# Nanobody substitutions against an aminopyrimidine aminohydrolase

The target is aminopyrimidine aminohydrolase from Aurantimonadaceae.

Target sequence: MTANASSAFSDRLVSENQTVWDAMQTHRFVEELASGTMPEQAFHRYLVYEGAFVATAVRIFSLALAKAPTIEDQRWLHGVVGALLTEQLAYFERAYRDLGVDPAAFDRTAPGFTAFDRGMLTIAETGGFSDIVTAMFCAEWMYLNWCRAALARMEGQGFPREWVALHVAPGFEAQAVWLKSRIDALAGEMDQSERQRLTVLFGKVVELEIAFHTAAFG

Starting nanobody, numbered sequentially rather than by an antibody scheme: EVQLVESGGGLVEAGGSLRLSCVASGLDLDDGAMAWFRQVPGQEREFVSHIDFFIGKIYYADSVKGRFTISRDNAKNAMYLQMNELKPDDTAVYYCAARRRPSAKFYRPSAYDFWGQGTQVTVSS

Here is the predicted structure of the unmutated complex.
């Protein structure tokens, strides 16, 4: 087996974290959602945690905007923050109404949720632009990949399928691809020790995602 | 209980080197942050260096960049400050500080909950 010296840094982030990446891609949450066997309360709890994270995501991408090295980055990130504040908030309000979910019925101090929520925000607060792009690339690329595979296995018209389909829609894919391309471009300006540091960080973010998805089951 | 114990201070001639140690107990270093501050009598504590164990970033005050190096030893739950090319202006009491989670305000003494007793570094001309 030879190291692929021509592979993009974004691809190496995944391959150097392959064990924990695969653990997320085959997580109980993913398998039960795709097979239609997930308990309703687990899926509802997950949606409440996702909705609660929108406020944190606004802060994360606002910090990315403030720390971005170019106006071009800032223009794109402005659009992301705008979508979070409008489309994403509205989506969860509608989802809770349509599914009969009371967000107040779920404990938002659960360790797995708070680990993810605080962990992601801390990366954005204490790190630089590259740290934020790495963390968000991990999150978005992880979702694109498992949702694409899961969607191919799902039948019907229910909300779980709708949720998965959103994460392979052109707008979501464009965001994931932007992050992927941006970290590859940033990597060209990094020395080896900085690339290695971000590789370790990427793995920690996958672990936070695993904790988040595990927390759905109570 | 979190405890921080510094060692390695002393008297050294200008241009010399010292290595400070801070051994931590009761603190999970993998998720937290540690720092070195220094204080000259009659002045506020001055930021020297910081290591964020979660994201793996290290920060230095401009006055010590290129001369001081912060590092960790996971096996001993310890942080080190290697001080090279010491100058008389580096004379101070050096304090180890820690926080359970990193903070963007890492350069401020008020950001830290745990402190060592300090170790004297004296650089003669």
């Amino acid at each position: 087996m030879t190291a692929n010296a021509s592979s993009a840094f974004s691809d190496r982030l995944v391959s150097e974290n392959q064990t924990v990446w695969d653990a997320m891609q085959t997580h109980r949450f993913v398998e039960e959602l795709a097979s239609g066997t997930m308990p309703e309360q687990a899926f509802h709890r997950y949606l409440v945690y996702e909705g609660a994270f929108v406020a944190t995501a606004v802060r994360i991408f606002s910090l990315a905007l403030a720390k971005a090295p170019t106006i071009e980055d800032q223009r794109w990130l402005h659009g992301v923050v705008g979508a979070l504040l409008t489309e994403q908030l509205a989506y969860f309000e509608r989802a809770y109404r349509d599914l009969g979910v009371d967000p107040a019925a779920f404990d938002r101090t659960a360790p797995g949720f708070t680990a993810f929520d605080r962990g992601m925000l801390t990366i954005a607060e204490t790190g630089g632009f590259s740290d934020i792009v790495t963390a968000m690339f991990c999150a978005e690329w992880m979702y694109l990949n498992w949702c694409r595979a899961a969607l191919a296995r799902m039948e019907g018209q229910g909300f779980p399928r709708e949720w998965v389909a959103l994460h392979v829609a052109p707008g979501f894919e464009a965001q994931a691809v932007w992050l992927k391309s941006r970290i590859d471009a940033l990597a060209g300006e990094m020395d080896q020790s900085e690339r290695q540091r971000l590789t370790v960080l990427f793995g920690k973010v996958v672990e936070l995602e695993i904790a988040f998805h595990t927390a759905a089951f109570g | 209980e979190v405890q921080l114990v510094e060692s390695g201070g002393g008297l050294v001639e200008a241009g010399g080197s010292l290595r400070l140690s801070c051994v931590a107990s009761g603190l999970d270093l993998d998720d937290g942050a540690m720092a070195w501050f220094r204080q000259v009598p009659g002045q506020e504590r001055e930021f020297v260096s910081h290591i964020d164990f979660f994201i793996g970033k290290i920060y230095y005050a401009d006055s010590v960049k290129g001369r001081f190096t912060i590092s960790r030893d996971n096996a001993k739950n310890a942080m080190y400050l290697q001080m090279n090319e010491l100058k008389p202006d580096d004379t101070a009491v050096y304090y180890c500080a820690a926080r359970r989670r990193p903070s963007a305000k890492f350069y401020r003494p008020s950001a830290y909950d745990f402190w060592g007793q300090g170790t004297q570094v004296t650089v003669s001309s």

All structures and effects on binding are computed estimates, and none has been tested experimentally.

## 1. G56N+K57Y

G56N+K57Y probably makes a much worse binder than the starting design, our first incumbent. Both positions lie in the binder's CDR2 loop. Gly56 only grazes the target's Arg197, whereas Lys57 forms a salt bridge with the target's Asp131 and rests against Arg197 despite their shared positive charge.

The variant cannot be placed reliably on the target. Tyrosine has no charge to offer Asp131, and asparagine restricts a backbone that glycine leaves flexible, so either substitution could be responsible.

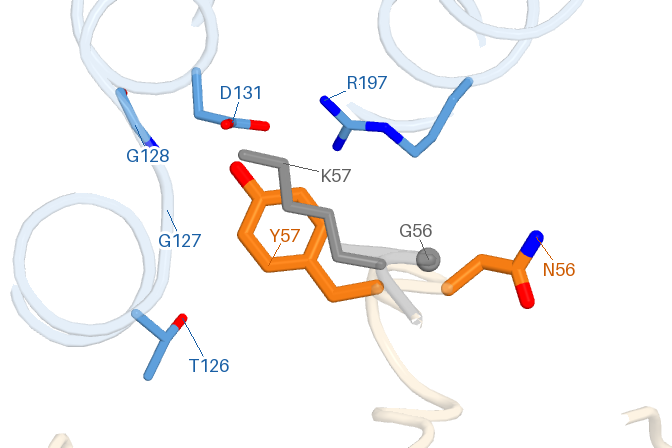
G56N+K57Y laid onto the earlier pose near the target's Asp131 and Arg197, with old side chains in gray, new ones in orange and target residues in blue. Here and below, any dashes link polar atoms that lie close in one sampled model; only those that persist from model to model count as bonds in the text.

## 2. F54L+K57F

When we evaluate F54L+K57F, predicted binding falls far below the incumbent's. In CDR2, Phe54 lies against the target's Ile123 and Lys204, and a backbone hydrogen bond also links it to Lys204.

Again, no dependable pose emerges. Leucine preserves the hydrophobic character of position 54, while phenylalanine removes the charge at 57. The lost salt bridge is a suspect shared with design 1, though neither design isolates it.

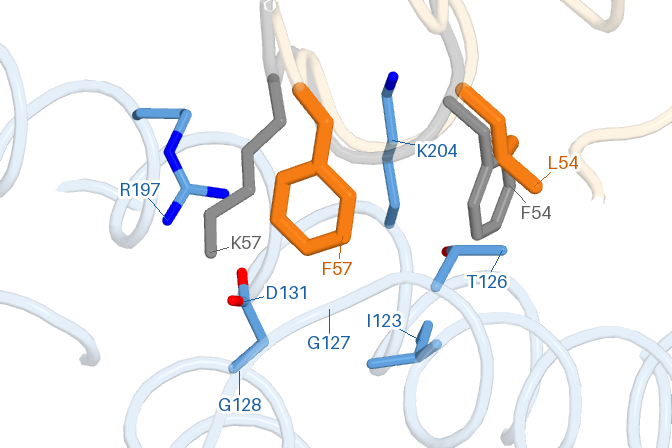
F54L+K57F superimposed on the earlier pose, with the target's Ile123, Asp131, Arg197 and Lys204.

## 3. F53L+R101S

For the binder carrying F53L+R101S, predicted association is strongly disfavored relative to the incumbent. Phe53 in CDR2 makes a backbone hydrogen bond with the target's Lys204, and Arg101 in CDR3 sits near the target's Arg118.

On paper, leucine could keep that bond and serine would relieve a repulsion, yet the model finds no convincing arrangement. The old contacts do not explain this result.

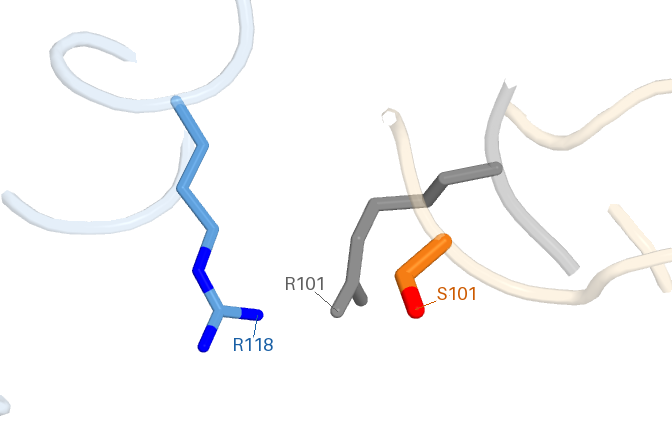
R101S beside the target's Arg118.

## 4. F54H+Y59F

With F54H+Y59F, expected binding drops far below that of the incumbent, and the pose becomes uncertain. Histidine puts a polar ring where Phe54 meets the target's hydrophobic Ile123. Tyr59, also in CDR2, hydrogen bonds to the backbone of the target's Thr126, and phenylalanine lacks the hydroxyl for this. Both changes plausibly cost something, but we cannot divide the loss between them.

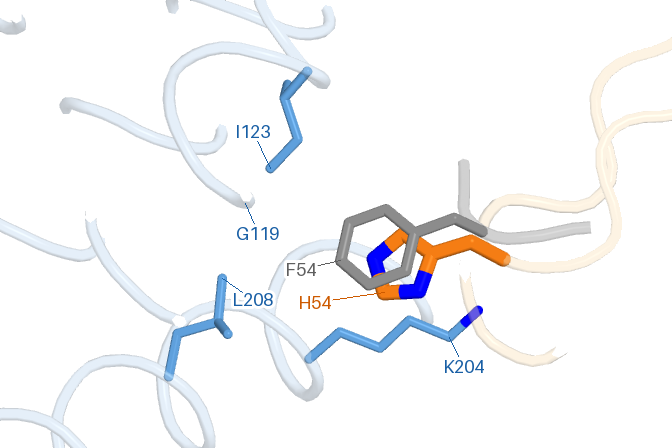
F54H overlaid on the earlier pose, among the target's Gly119, Ile123, Lys204 and Leu208.

## 5. D52E+F54Y

Our model suggests that D52E+F54Y hinders recognition of the target compared with the incumbent. Asp52 in CDR2 hydrogen bonds to the target's Thr126. Glutamate keeps the charge but is one carbon longer, so it may overshoot that partner, while tyrosine adds a hydroxyl to the ring beside the target's Ile123. With no trustworthy pose for the variant, both explanations remain conjecture.

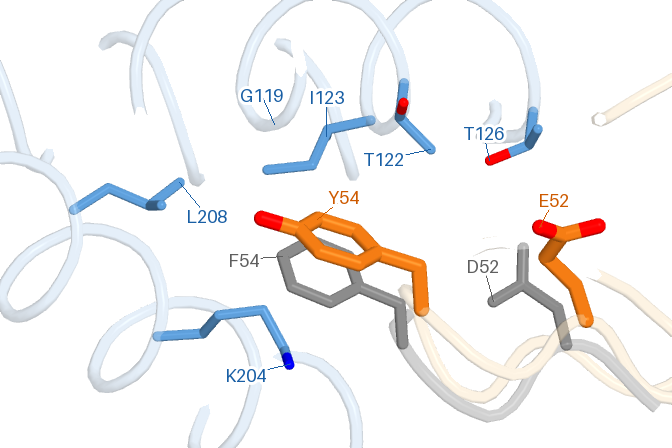
D52E+F54Y near the target's Thr122, Ile123, Thr126 and Lys204.

## 6. Y107K

The Y107K variant is predicted to bind better and becomes the incumbent. Position 107 lies in CDR3, and neither tyrosine nor lysine makes a persistent contact with the target there. Contacts therefore cannot account for the gain, which may reflect an indirect effect on loop shape or overall charge.

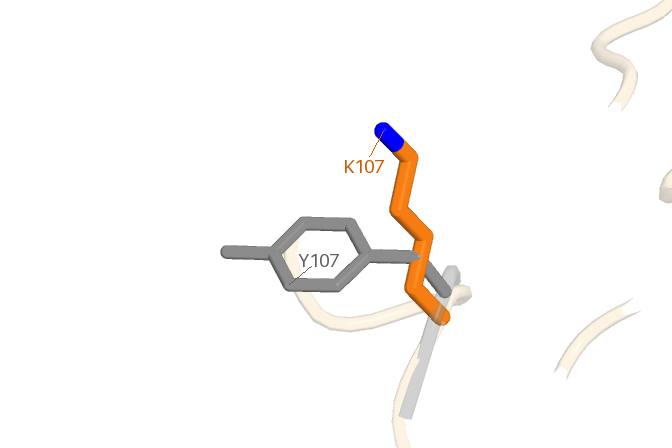
Y107K, with no target residue close enough to be drawn.

## 7. P102W

P102W, made on the new incumbent, probably gives a much worse binder. Pro102 in CDR3 sits against Thr122 on a target helix, and with tryptophan the complex loses any well-defined pose. Proline is compact and constrains its own backbone. We can infer that a large, freely rotating side chain fits poorly here, or that the loop needs proline's rigidity.

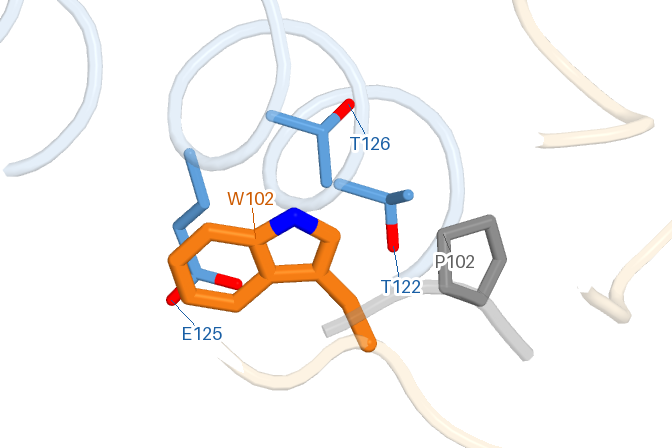
P102W next to the target's Thr122, Glu125 and Thr126.

## 8. K57R+R99A

Evaluating K57R+R99A gives better predicted binding than the incumbent's, so both substitutions are carried forward. Arg57 retains lysine's salt bridge with the target's Asp131 and its contact with Arg197, and it adds a salt bridge to the target's Glu194. Arginine's broad guanidinium group is well suited to spanning neighboring carboxylates.

Position 99 in CDR3 has no lasting target contact as arginine or alanine. The new bridge is thus the visible explanation, but design 6 warns us that noncontacting positions can matter, so K57R cannot take sole credit.

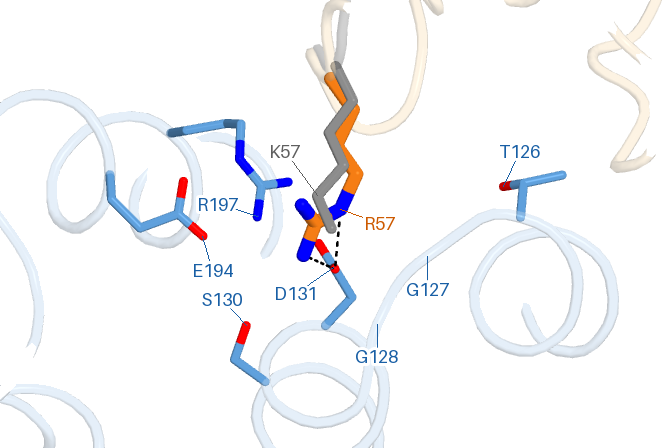
K57R with the target's Asp131, Glu194 and Arg197.

## 9. D52N+F54L

For the binder carrying D52N+F54L, computed association is favored over the incumbent, which it replaces. Asn52 keeps the hydrogen bond to the target's Thr126, using a neutral side chain about the size of aspartate. Leu54 keeps the contact with Ile123 and the backbone hydrogen bond to Lys204, but now leans on the target's Thr122 instead of Lys204. Elsewhere, the binder's Asp30 in CDR1 gains a backbone hydrogen bond with Lys204.

A smaller hydrophobic residue may let the loops settle more closely, although the two substitutions remain confounded. Notice that F54L also appears in design 2. Its acceptance here, albeit in a changed background, strengthens the suspicion that K57F causes that earlier loss.

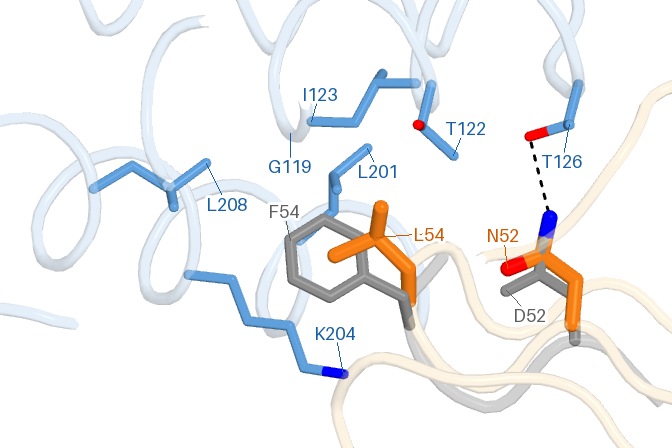
D52N+F54L near the target's Thr122, Ile123, Thr126 and Lys204.

## 10. P102Q

Given P102Q, predicted binding drops far below the incumbent's. Gln102 still touches the target's Thr122 and also reaches Thr126. The binder's Leu54 gains contact with the target's Gly119, and its Ile55 with Leu201. However, Ile55 loses Thr126, and Asp30 loses its hydrogen bond with Lys204.

New contacts, then, need not mean a better interface. Taken with P102W, this suggests that proline's small, rigid ring helps keep the surrounding loops in position.

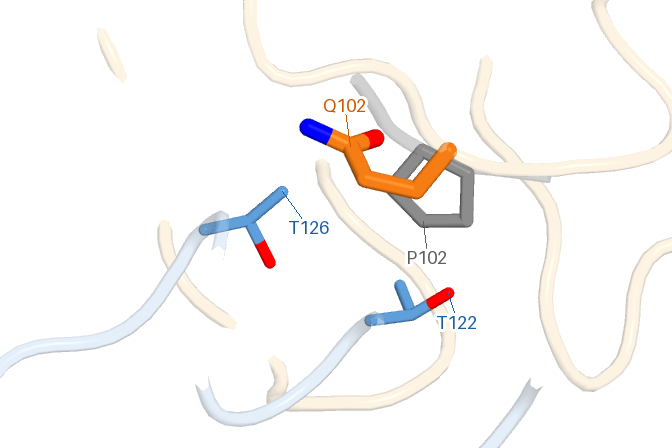
P102Q beside the target's Thr122 and Thr126.

## 11. R57V

Our model suggests that R57V severely hinders recognition relative to the incumbent, and it yields no credible pose. Valine is short and uncharged, so it cannot reproduce arginine's salt bridges with the target's Asp131 and Glu194. This substitution isolates position 57, supporting our inference from designs 1 and 2 that a long, positive side chain is needed. Removing the like charge near the target's Arg197 apparently does not compensate.

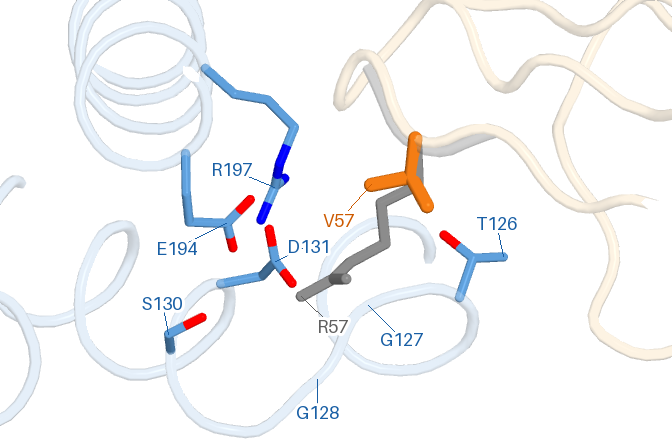
R57V placed on the earlier pose, near the target's Asp131, Glu194 and Arg197.

## 12. D30S

The D30S variant brings no clear gain or loss in predicted binding, so the incumbent stays. Ser30 keeps the backbone hydrogen bond with the target's Lys204, consistent with a bond that depends little on the binder's side chain. The neighboring binder residue Asp31 gains a salt bridge with Lys204, without an evident net benefit.

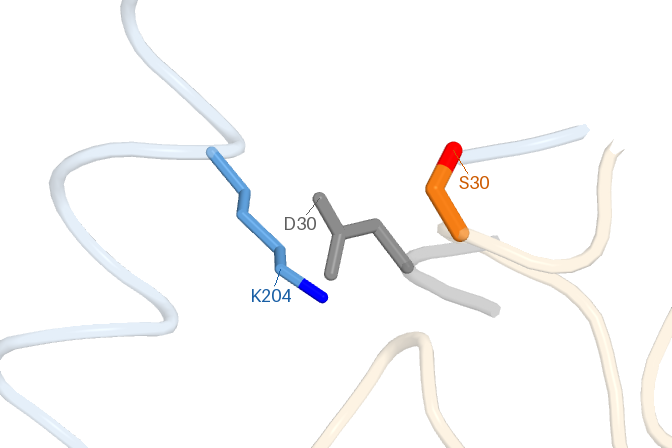
D30S beside the target's Lys204.

## 13. R57S+P102Q

R57S+P102Q probably makes a far worse binder than the incumbent, and its placement is unresolved. Serine is polar, but has neither the reach nor the charge to bridge the target's Asp131 and Glu194. Glutamine again displaces the proline that rests on the target's Thr122. Since P102Q alone carries a large predicted penalty, we learn little about serine itself.

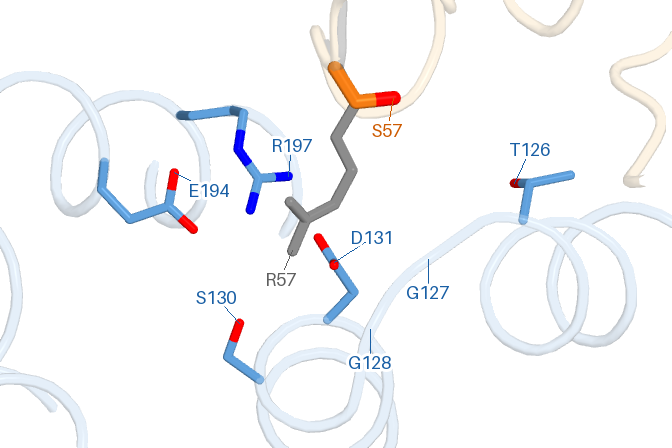
R57S set onto the earlier pose, with the target's Asp131, Glu194 and Arg197.

## 14. L54Y+I55L

When we evaluate L54Y+I55L, predicted binding is worse than the incumbent's. Tyr54 keeps contact with the target's Thr122 and Ile123 and spreads onto Gly119 and Lys204. Leu55, also in CDR2, retains isoleucine's contacts with Ile123 and Thr126 and its backbone hydrogen bond to Arg197, while adding Leu201.

However, the backbone hydrogen bonds linking binder positions 30, 53 and 54 to Lys204 all disappear. The reshaped hydrophobic pair may shift the loops out of hydrogen-bonding range. Tyr54 also appears in the disfavored design 5, but it is never tested alone.

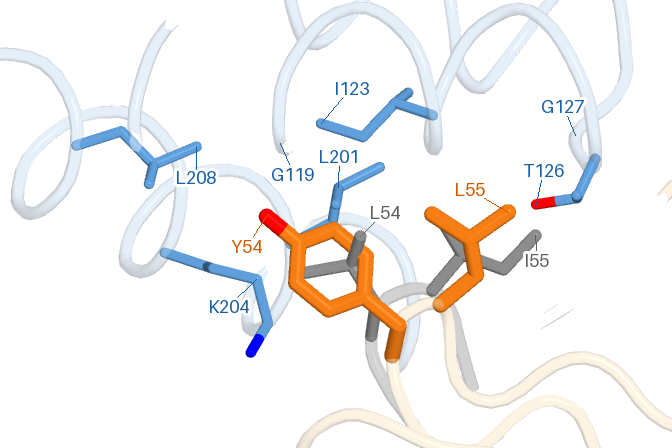
L54Y+I55L among the target's Gly119, Ile123, Thr126, Leu201 and Lys204.

## What this target wants from a binder

The best design is design 9, which carries D52N+F54L+K57R+R99A+Y107K. It is predicted to bind far better than the starting nanobody, although its modeled interface is only moderately certain.

Final sequence: EVQLVESGGGLVEAGGSLRLSCVASGLDLDDGAMAWFRQVPGQEREFVSHINFLIGRIYYADSVKGRFTISRDNAKNAMYLQMNELKPDDTAVYYCAAARRPSAKFKRPSAYDFWGQGTQVTVSS

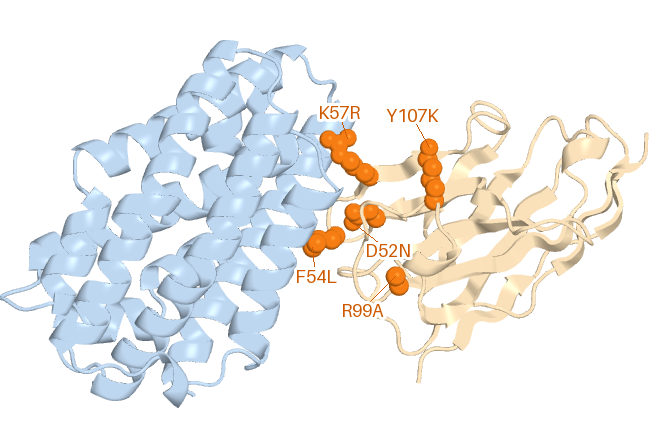
The final complex, with the target in pale blue, the binder in pale orange and side chains that differ from the start as orange spheres.

CDR2 carries most of this mainly helical site. The predictions favor a long, positive side chain at binder position 57, with arginine reaching the target's Asp131 and Glu194. They favor moderate hydrophobic bulk at 54 and 55, where leucine and isoleucine cover the target's Thr122, Ile123 and Thr126, and a short hydrogen-bonding residue such as asparagine at 52, facing Thr126. The favored design also preserves backbone hydrogen bonds from positions 30, 53 and 54 to the target's Lys204, and from 55 to Arg197.

In CDR3, the predictions favor proline at 102, against the target's Thr122. The binder's Arg101 ends up resting on Arg118 and hydrogen bonding to Thr122, though its contribution is never isolated. Lys107 is favored, and Ala99 is retained, without steady target contacts.

The predictions argue against uncharged residues at 57, larger replacements for Pro102 and, more tentatively, polar rings at 54. They also caution against gaining side-chain contact at the expense of the hydrogen bonds to Lys204.